# Reshaping a minibinder against the copper chaperone PCu(A)C

The target is the copper chaperone PCu(A)C from Sphingomonas, or possibly one domain of it.

Target sequence: MIRQLLLPALLVLAACGQQGSPDIELHNAWARPTVGQAPAAVYVTIDNKSGSDDRLTGAFSDHAAMAMVHQNEFIDGVSKMRMAGEINIPAGETIEMTPGGTHVMLEGLRAPLKPGDRFDLVLRFKESGDKTVKVTVMKPEGQ

Starting binder, 89 residues: QPIASLTIYADGKTFDVDIYYSEEVDGYVAYAYFRDDDDDEPYEYLYAALADDSDDDYLAFEVYYREYDDGEYEWGMLEFQLPRSALQQ

Structure prediction before any mutation:
């Protein structure tokens, strides 16, 4: 009558499979240079390597008065930018922000962004909390 | 002083666009404004940084603008391309 003692060991093995999974990783954060008082669009790649869906709920940067996630709708030759609500980040998916799509808008920059500048952006996730990424301002090609 | 100027019709608007070379950002920048200064609409004159240089023949520009709509300012972005030959003087 010894078979009943083996069942608890199987439960311990099942618990080890879910521990310590990374939630959100941020990569490849970039922006273009700005002039005058123009806002900046920041693009970032979001990897949800957790086992659960998450949501992007906000953004912050000490480099701007305001940071907000915007989504574009292309209408009649222009992109209309609307403040996004919460953005779903499905489990196991990669979301790449690109020009013409979702981006982080920075308004009221402390100074215009110059090529080669680097600064911190904080993205706020509902489940994973705040994540910081370094934004690089990309140098334009041309004369 | 602009190195190129063009007119774009989009979103029921007429945009007059001037292109400059900016030493500050080391690249080409575009400024857009509404033609004829229809002052009954509370639009702001906006500036944008350089185009994406992903094509050998063209520069793609993104120009941010604000418009006053229903008691709020809303952002838009005018996108267009110029052939690189249009910027040769």
């Amino acid at each position: 009558m010894i078979r009943q003692l083996l069942l608890p060991a199987l439960l311990v093995l099942a618990a080890c499979g879910q521990q310590g999974s990374p939630d959100i990783e941020l990569h490849n954060a970039w922006a273009r240079p700005t002039v005058g008082q123009a806002p900046a669009a920041v693009y970032v790649t979001i990897d949800n390597k957790s086992g659960s869906d998450d949501r992007l709920t906000g953004a912050f940067s000490d480099h701007a008065a305001m940071a907000m996630v915007h989504q574009n709708e292309f209408i009649d030759g222009v992109s209309k930018m609307r403040m996004a609500g919460e953005i779903n980040i499905p489990a196991g998916e990669t979301i790449e922000m690109t020009p013409g799509g979702t981006h982080v808008m920075l308004e009221g920059l402390r100074a215009p962004l110059k090529p080669g500048d680097r600064f911190d952006l904080v993205l706020r996730f509902k489940e994973s909390g705040d994540k910081t990424v370094k934004v690089t301002v990309m140098k334009p090609e041309g004369q | 002083q602009p190195i190129a100027s063009l007119t774009i019709y989009a979103d029921g608007k007429t945009f007059d666009v001037d292109i400059y070379y900016s030493e500050e950002v080391d690249g080409y920048v575009a400024y857009a404004y509404f033609r004829d200064d229809d002052d009954d609409e509370p639009y702001e004159y906006l500036y944008a940084a350089l185009a994406d240089d992903s094509d050998d023949d063209y520069l793609a520009f993104e120009v941010y603008y604000r418009e006053y709509d229903d008691g709020e300012y809303e952002w838009g972005m005018l996108e267009f391309q110029l052939p690189r030959s249009a910027l040769q003087q």

The target's site includes a strand running through V78, S79, K80 and M81, and a loop containing R32, V35 and P39. Every structure and outcome here comes from computer prediction, with no laboratory measurement behind it. Each candidate is built from and compared with the reference, the best design so far.

## 1. A48P

A48P is predicted to bind far more tightly. In this binder loop, alanine only grazes target V35, whereas proline rests against it. The ring probably adds nonpolar contact while stiffening the loop. Binder Y65 and L78 also gain contact with target V78. This candidate becomes the reference.

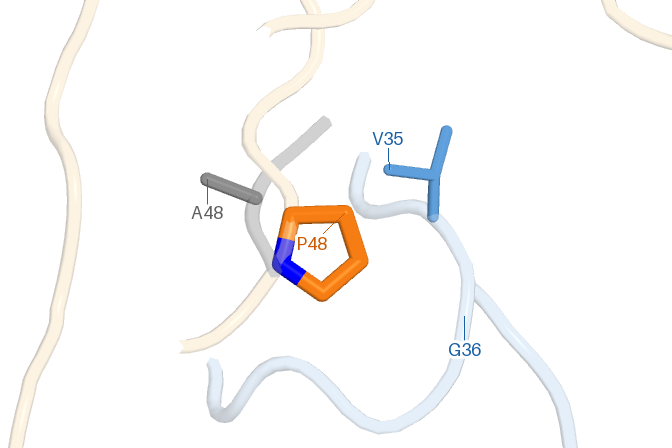
A48P beside target V35 and G36, with the old binder laid onto the new pose, the old side chain gray, the new one orange and target residues blue. Dashes in these pictures mark polar contacts in a single prediction; the text follows the consensus of the predictions, so the two can differ.

## 2. D52N

D52N ranks about level with the reference, which stays. In binder strand 5, aspartate forms a salt bridge with target R32, while neutral asparagine simply lies against it. The charge here therefore seems dispensable.

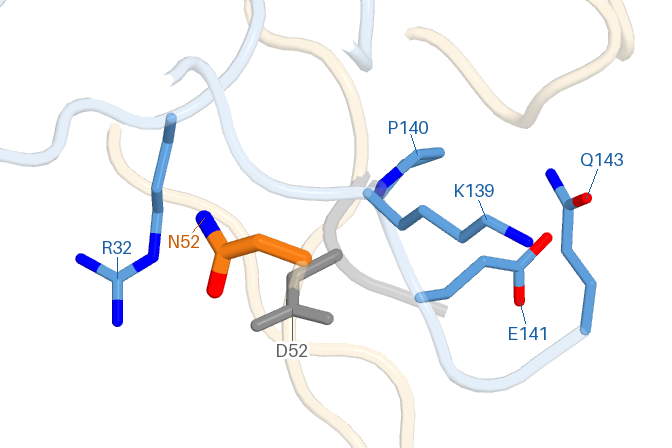
D52N near target R32, P140 and E141.

## 3. A10V+D55H+Y65F

A10V+D55H+Y65F is predicted to bind much worse. In binder strand 1, valine keeps alanine's contact with target G77 and adds V78. Binder position 55 makes no steady contact either way, and F65 still meets target V78 without tyrosine's hydroxyl. Binder D52 loses its salt bridge and L78 its packing, but no single substitution can be blamed.

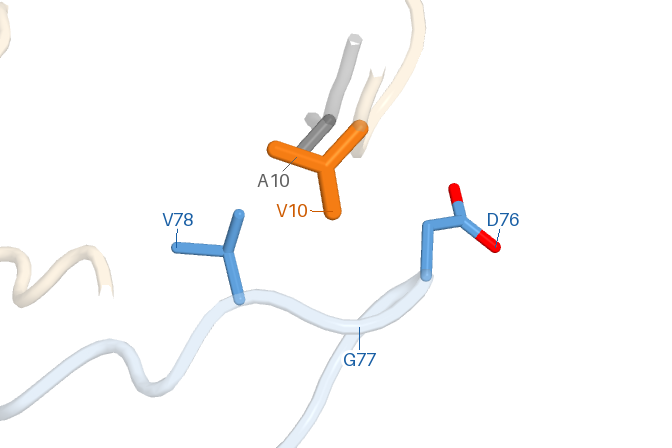
A10V beside target D76, G77 and V78.

## 4. A10M+L50Y+D52I

A10M+L50Y+D52I is expected to hurt. Binder position 10 trades target G77 for V78, and I52 touches target R32 without a salt bridge. At binder loop position 50, tyrosine adds target T34 and P140 to leucine's partners, P33 and V35. The pose shifts, and binder D11 loses its backbone hydrogen bond to target D76, so the added bulk may disturb the fit elsewhere.

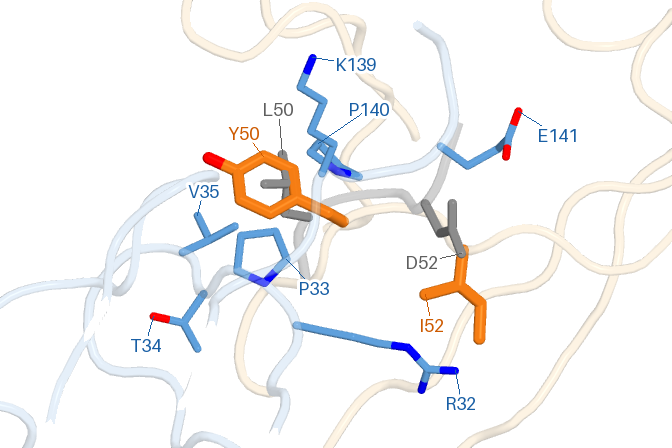
L50Y and D52I near target R32, P33, T34, V35 and P140.

## 5. P48W

P48W is predicted to bind far more weakly. Tryptophan reaches target G36 as well as V35, but binder Y47, L50 and A10 lose contact with target Q37, V35 and G77, respectively. Proline outranks both a smaller and a larger residue, suggesting that its compact, rigid shape suits this loop.

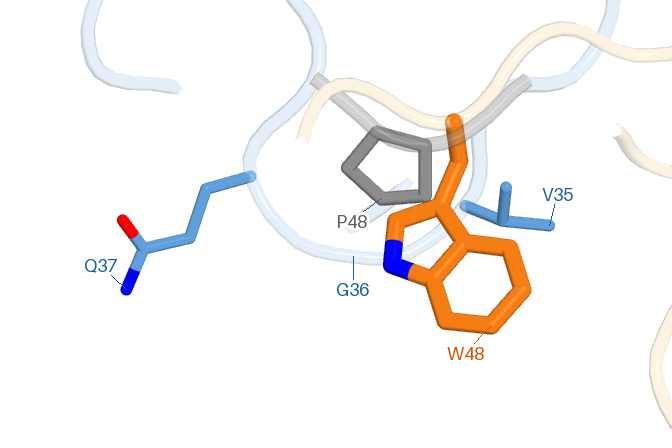
P48W beside target V35, G36 and Q37.

## 6. Y65S

Y65S is predicted to impair binding severely. Tyrosine in binder strand 6 leans on target V78, while serine finds no steady partner. Binder A10, D11 and L78 also lose contacts along target residues 76 to 78. The aromatic ring may support this whole side of the binder.

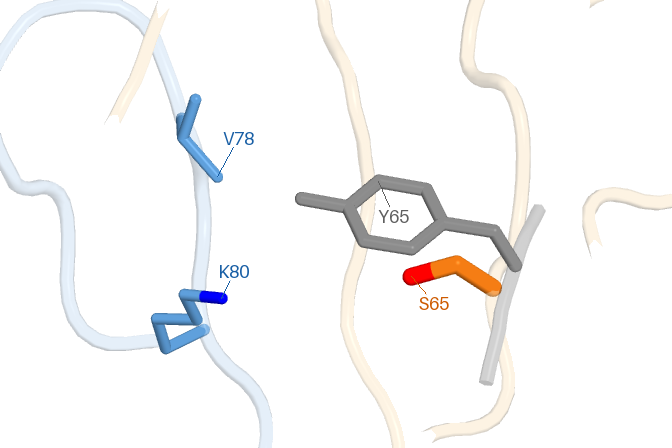
Y65S near target V78 and K80.

## 7. D11S+K13S+Y64W+M77W

D11S+K13S+Y64W+M77W ranks far lower. The binder's new tryptophans keep the old contacts, with W64 adding target A40 and A41, and W77 adding target N72. Binder S11 lacks aspartate's backbone bond to target D76 and salt bridge to K80, while position 13 has no steady contact either way. Crowding or lost polar bonds could be responsible.

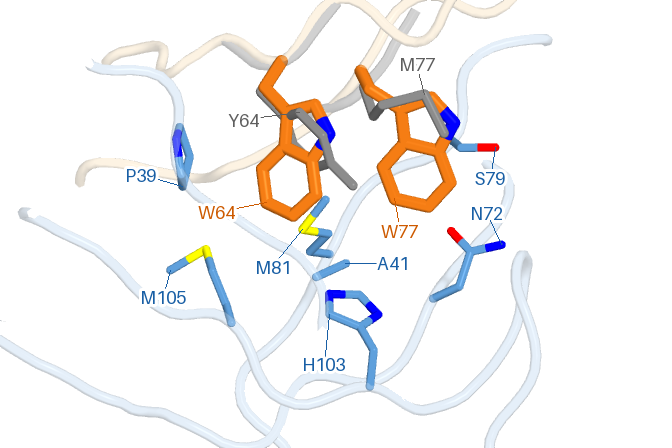
Y64W and M77W among target P39, A41, N72, S79, M81 and M105.

## 8. D11G

D11G is predicted to bind about as well as the reference, which stays. Glycine in this binder loop keeps the backbone bond to target D76. It gives up target V78 and the K80 salt bridge, perhaps offset by removing a negative charge beside D76. Binder Y65 and L78 also leave target V78, so that contact alone probably does not explain the Y65S result.

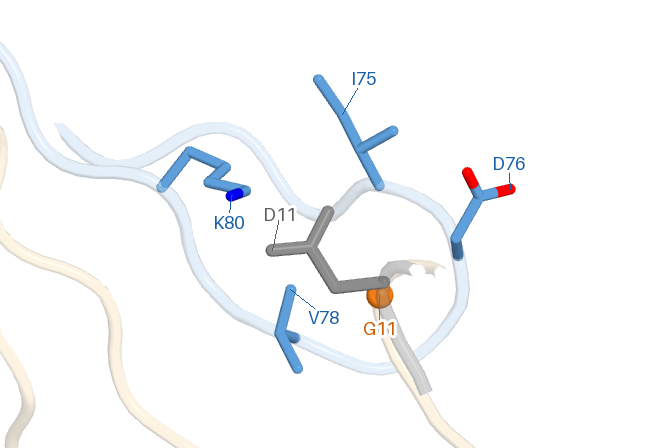
D11G near target D76, V78 and K80.

## 9. D52T+S54D+E79P

D52T+S54D+E79P is predicted to bind better. Binder T52 exchanges the salt bridge with target R32 for packing and gains a backbone hydrogen bond to target E141. Two previously unengaged binder positions join in: D54 bonds to target E141's backbone and to Q143, and P79 meets target F74. Both backbone pairing and nonpolar contact may contribute, though their shares are unknown. All three substitutions enter the reference.

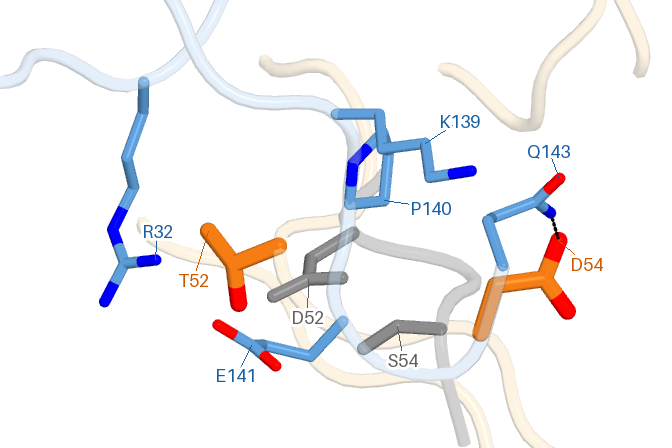
D52T and S54D near target R32, E141 and Q143.

## 10. D11F+A49T+E74R

D11F+A49T+E74R is expected to hurt badly. Binder F11 retains only target V78, losing the bonds to D76 and K80. Binder position 49, which only brushed target V35, now bonds to P33's backbone, while binder R74 brings positive charge near target R82. Binder T52 also loses its bond to target E141. Since glycine is tolerated at position 11, bulk there is one plausible culprit.

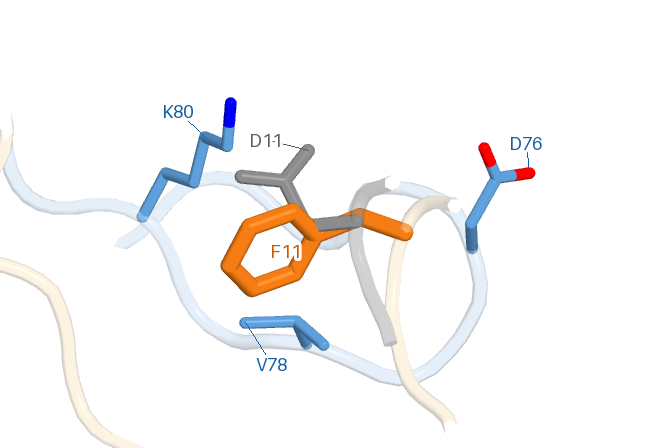
D11F beside target D76, V78 and K80.

## 11. D54E+E62D+Y64W+Y65F

D54E+E62D+Y64W+Y65F is predicted to bind more weakly. Binder D62, W64 and F65 preserve their predecessors' contacts, and W64 adds target A41. The longer binder E54, however, loses target E141 and Q143, and binder T52 loses its backbone bond. Binder D53 gains hydrogen bonds nearby, but disrupted strand pairing may outweigh them.

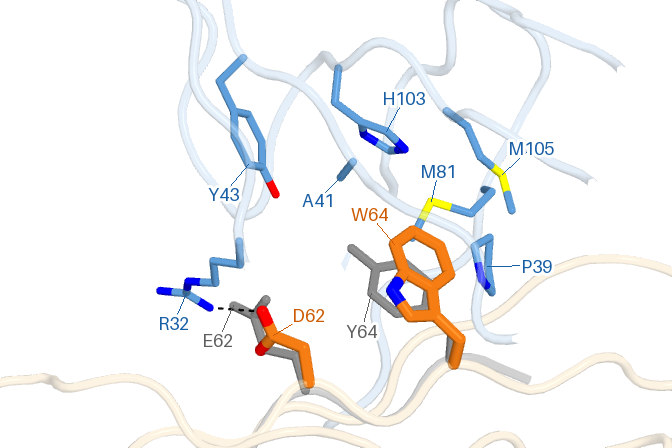
Y64W and E62D among target R32, P39, A41, M81 and M105.

## 12. A10S+D53E+E74R

A10S+D53E+E74R leaves predicted binding essentially unchanged and is not kept. Binder positions 10 and 53 still touch target G77 and E141, respectively, though binder M77 loses target M81. Binder R74 again approaches target R82, suggesting that this repulsion alone does not explain candidate 10.

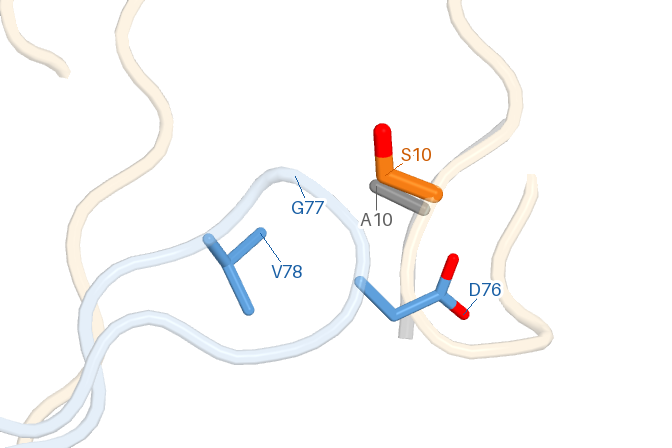
A10S beside target D76, G77 and V78.

## 13. Y47A+P48I+E62I

Y47A+P48I+E62I ranks far lower. Its pose is too uncertain to read contacts from. In the reference, binder Y47 covers target Q37, A38 and P39, binder P48 meets target V35, and binder E62 pairs with target R32. Changing all three plausibly undermines the hold on this target loop.

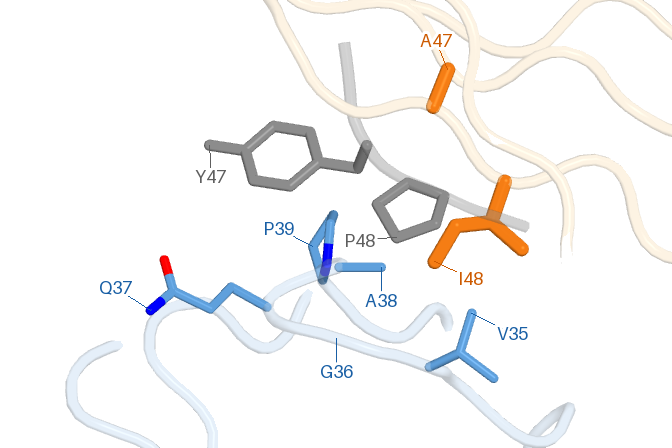
Y47A and P48I, laid onto the earlier design's pose, near target V35 through P39.

## 14. V29F

V29F is predicted to impair binding. Valine in binder strand 3 touches target V35, but phenylalanine makes no steady contact. Binder V25 also loses target V35, and binder D54 no longer packs against target Q143. The ring may be too large for the available space.

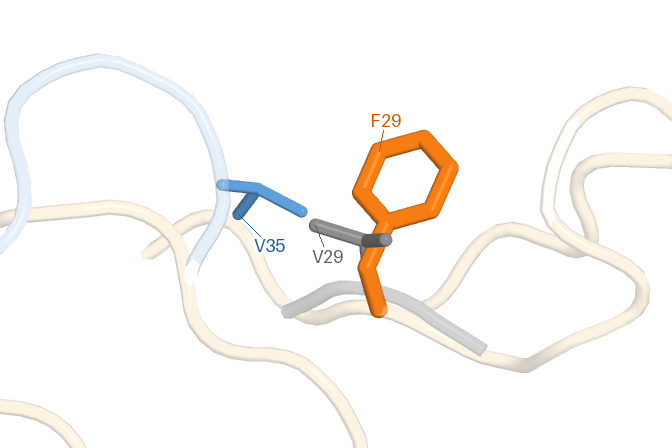
V29F near target V35.

## 15. G12W+D53T+M77I

G12W+D53T+M77I ranks about the same, so the reference stands. Binder position 12 still bonds to target D76, and binder T53 adds a hydrogen bond to target E141. In binder strand 7, I77 keeps the backbone bond to target S79 and contact with M81, while W75 loses target H70 and its hydrogen bond to E107. Gains and losses may cancel.

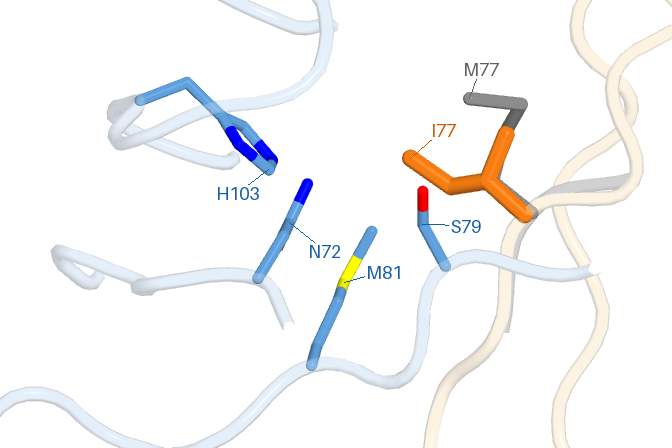
M77I among target N72, S79, M81 and H103.

## 16. Q1G+A51P+D53E+G76A

Q1G+A51P+D53E+G76A is predicted to improve binding, and all four are kept. Binder position 1 remains unengaged, 51 still grazes target P140, and 53 still meets target E141. Binder A76 brushes target K80 as well as S79. Binder L50 gains target T34, while binder V25 and V29 lose target V35. These contacts do not explain the gain, though proline and alanine might steady the backbone.

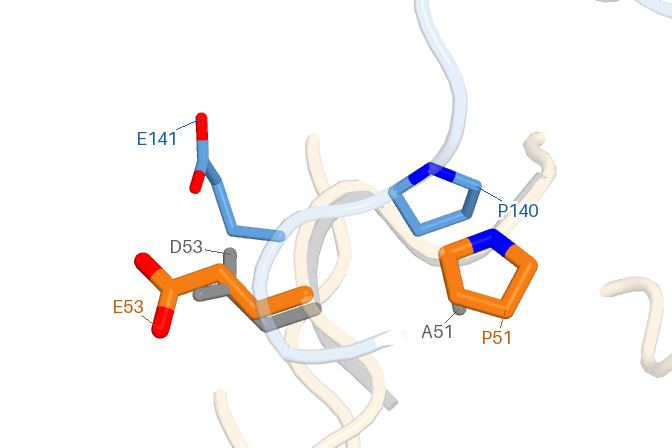
D53E and A51P beside target P140 and E141.

## The final design

Candidate 16 is the best overall, carrying Q1G+A48P+A51P+D52T+D53E+S54D+G76A+E79P. It is predicted to bind far better than the start, with a confidently modelled interface.

Final sequence: GPIASLTIYADGKTFDVDIYYSEEVDGYVAYAYFRDDDDDEPYEYLYPALPTEDDDDYLAFEVYYREYDDGEYEWAMLPFQLPRSALQQ

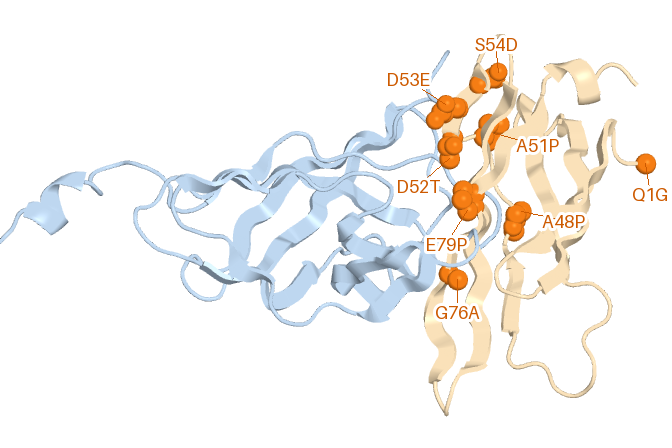
The final complex, with the target pale blue, the binder pale orange and side chains that differ from the start as orange spheres.

## What this target wants

The predictions favor backbone pairing in two main places: binder W75 and M77 with target M81 and S79, and binder T52 and D54 with target E141. Short polar side chains appear to suit binder positions 52 and 54. Aromatic binder residues Y64 and W75 cover target P39, M81 and M105, while binder Y65 and P79 meet target V78 and F74. Acidic binder E62 and E67 complement target R32 and K80. Binder W75 and E67 are never varied, so their roles rest on modelled contacts alone.

Against the target's V35 loop, the predictions most clearly favor proline at binder position 48, flanked by Y47 and L50. They disfavor large aromatics at binder positions 29 and 48, serine at 65 and, less certainly, bulk at 11. Salt bridges from binder positions 11 and 52 appear optional, and extra contacts from a larger side chain seem to offer little when its neighbors lose theirs.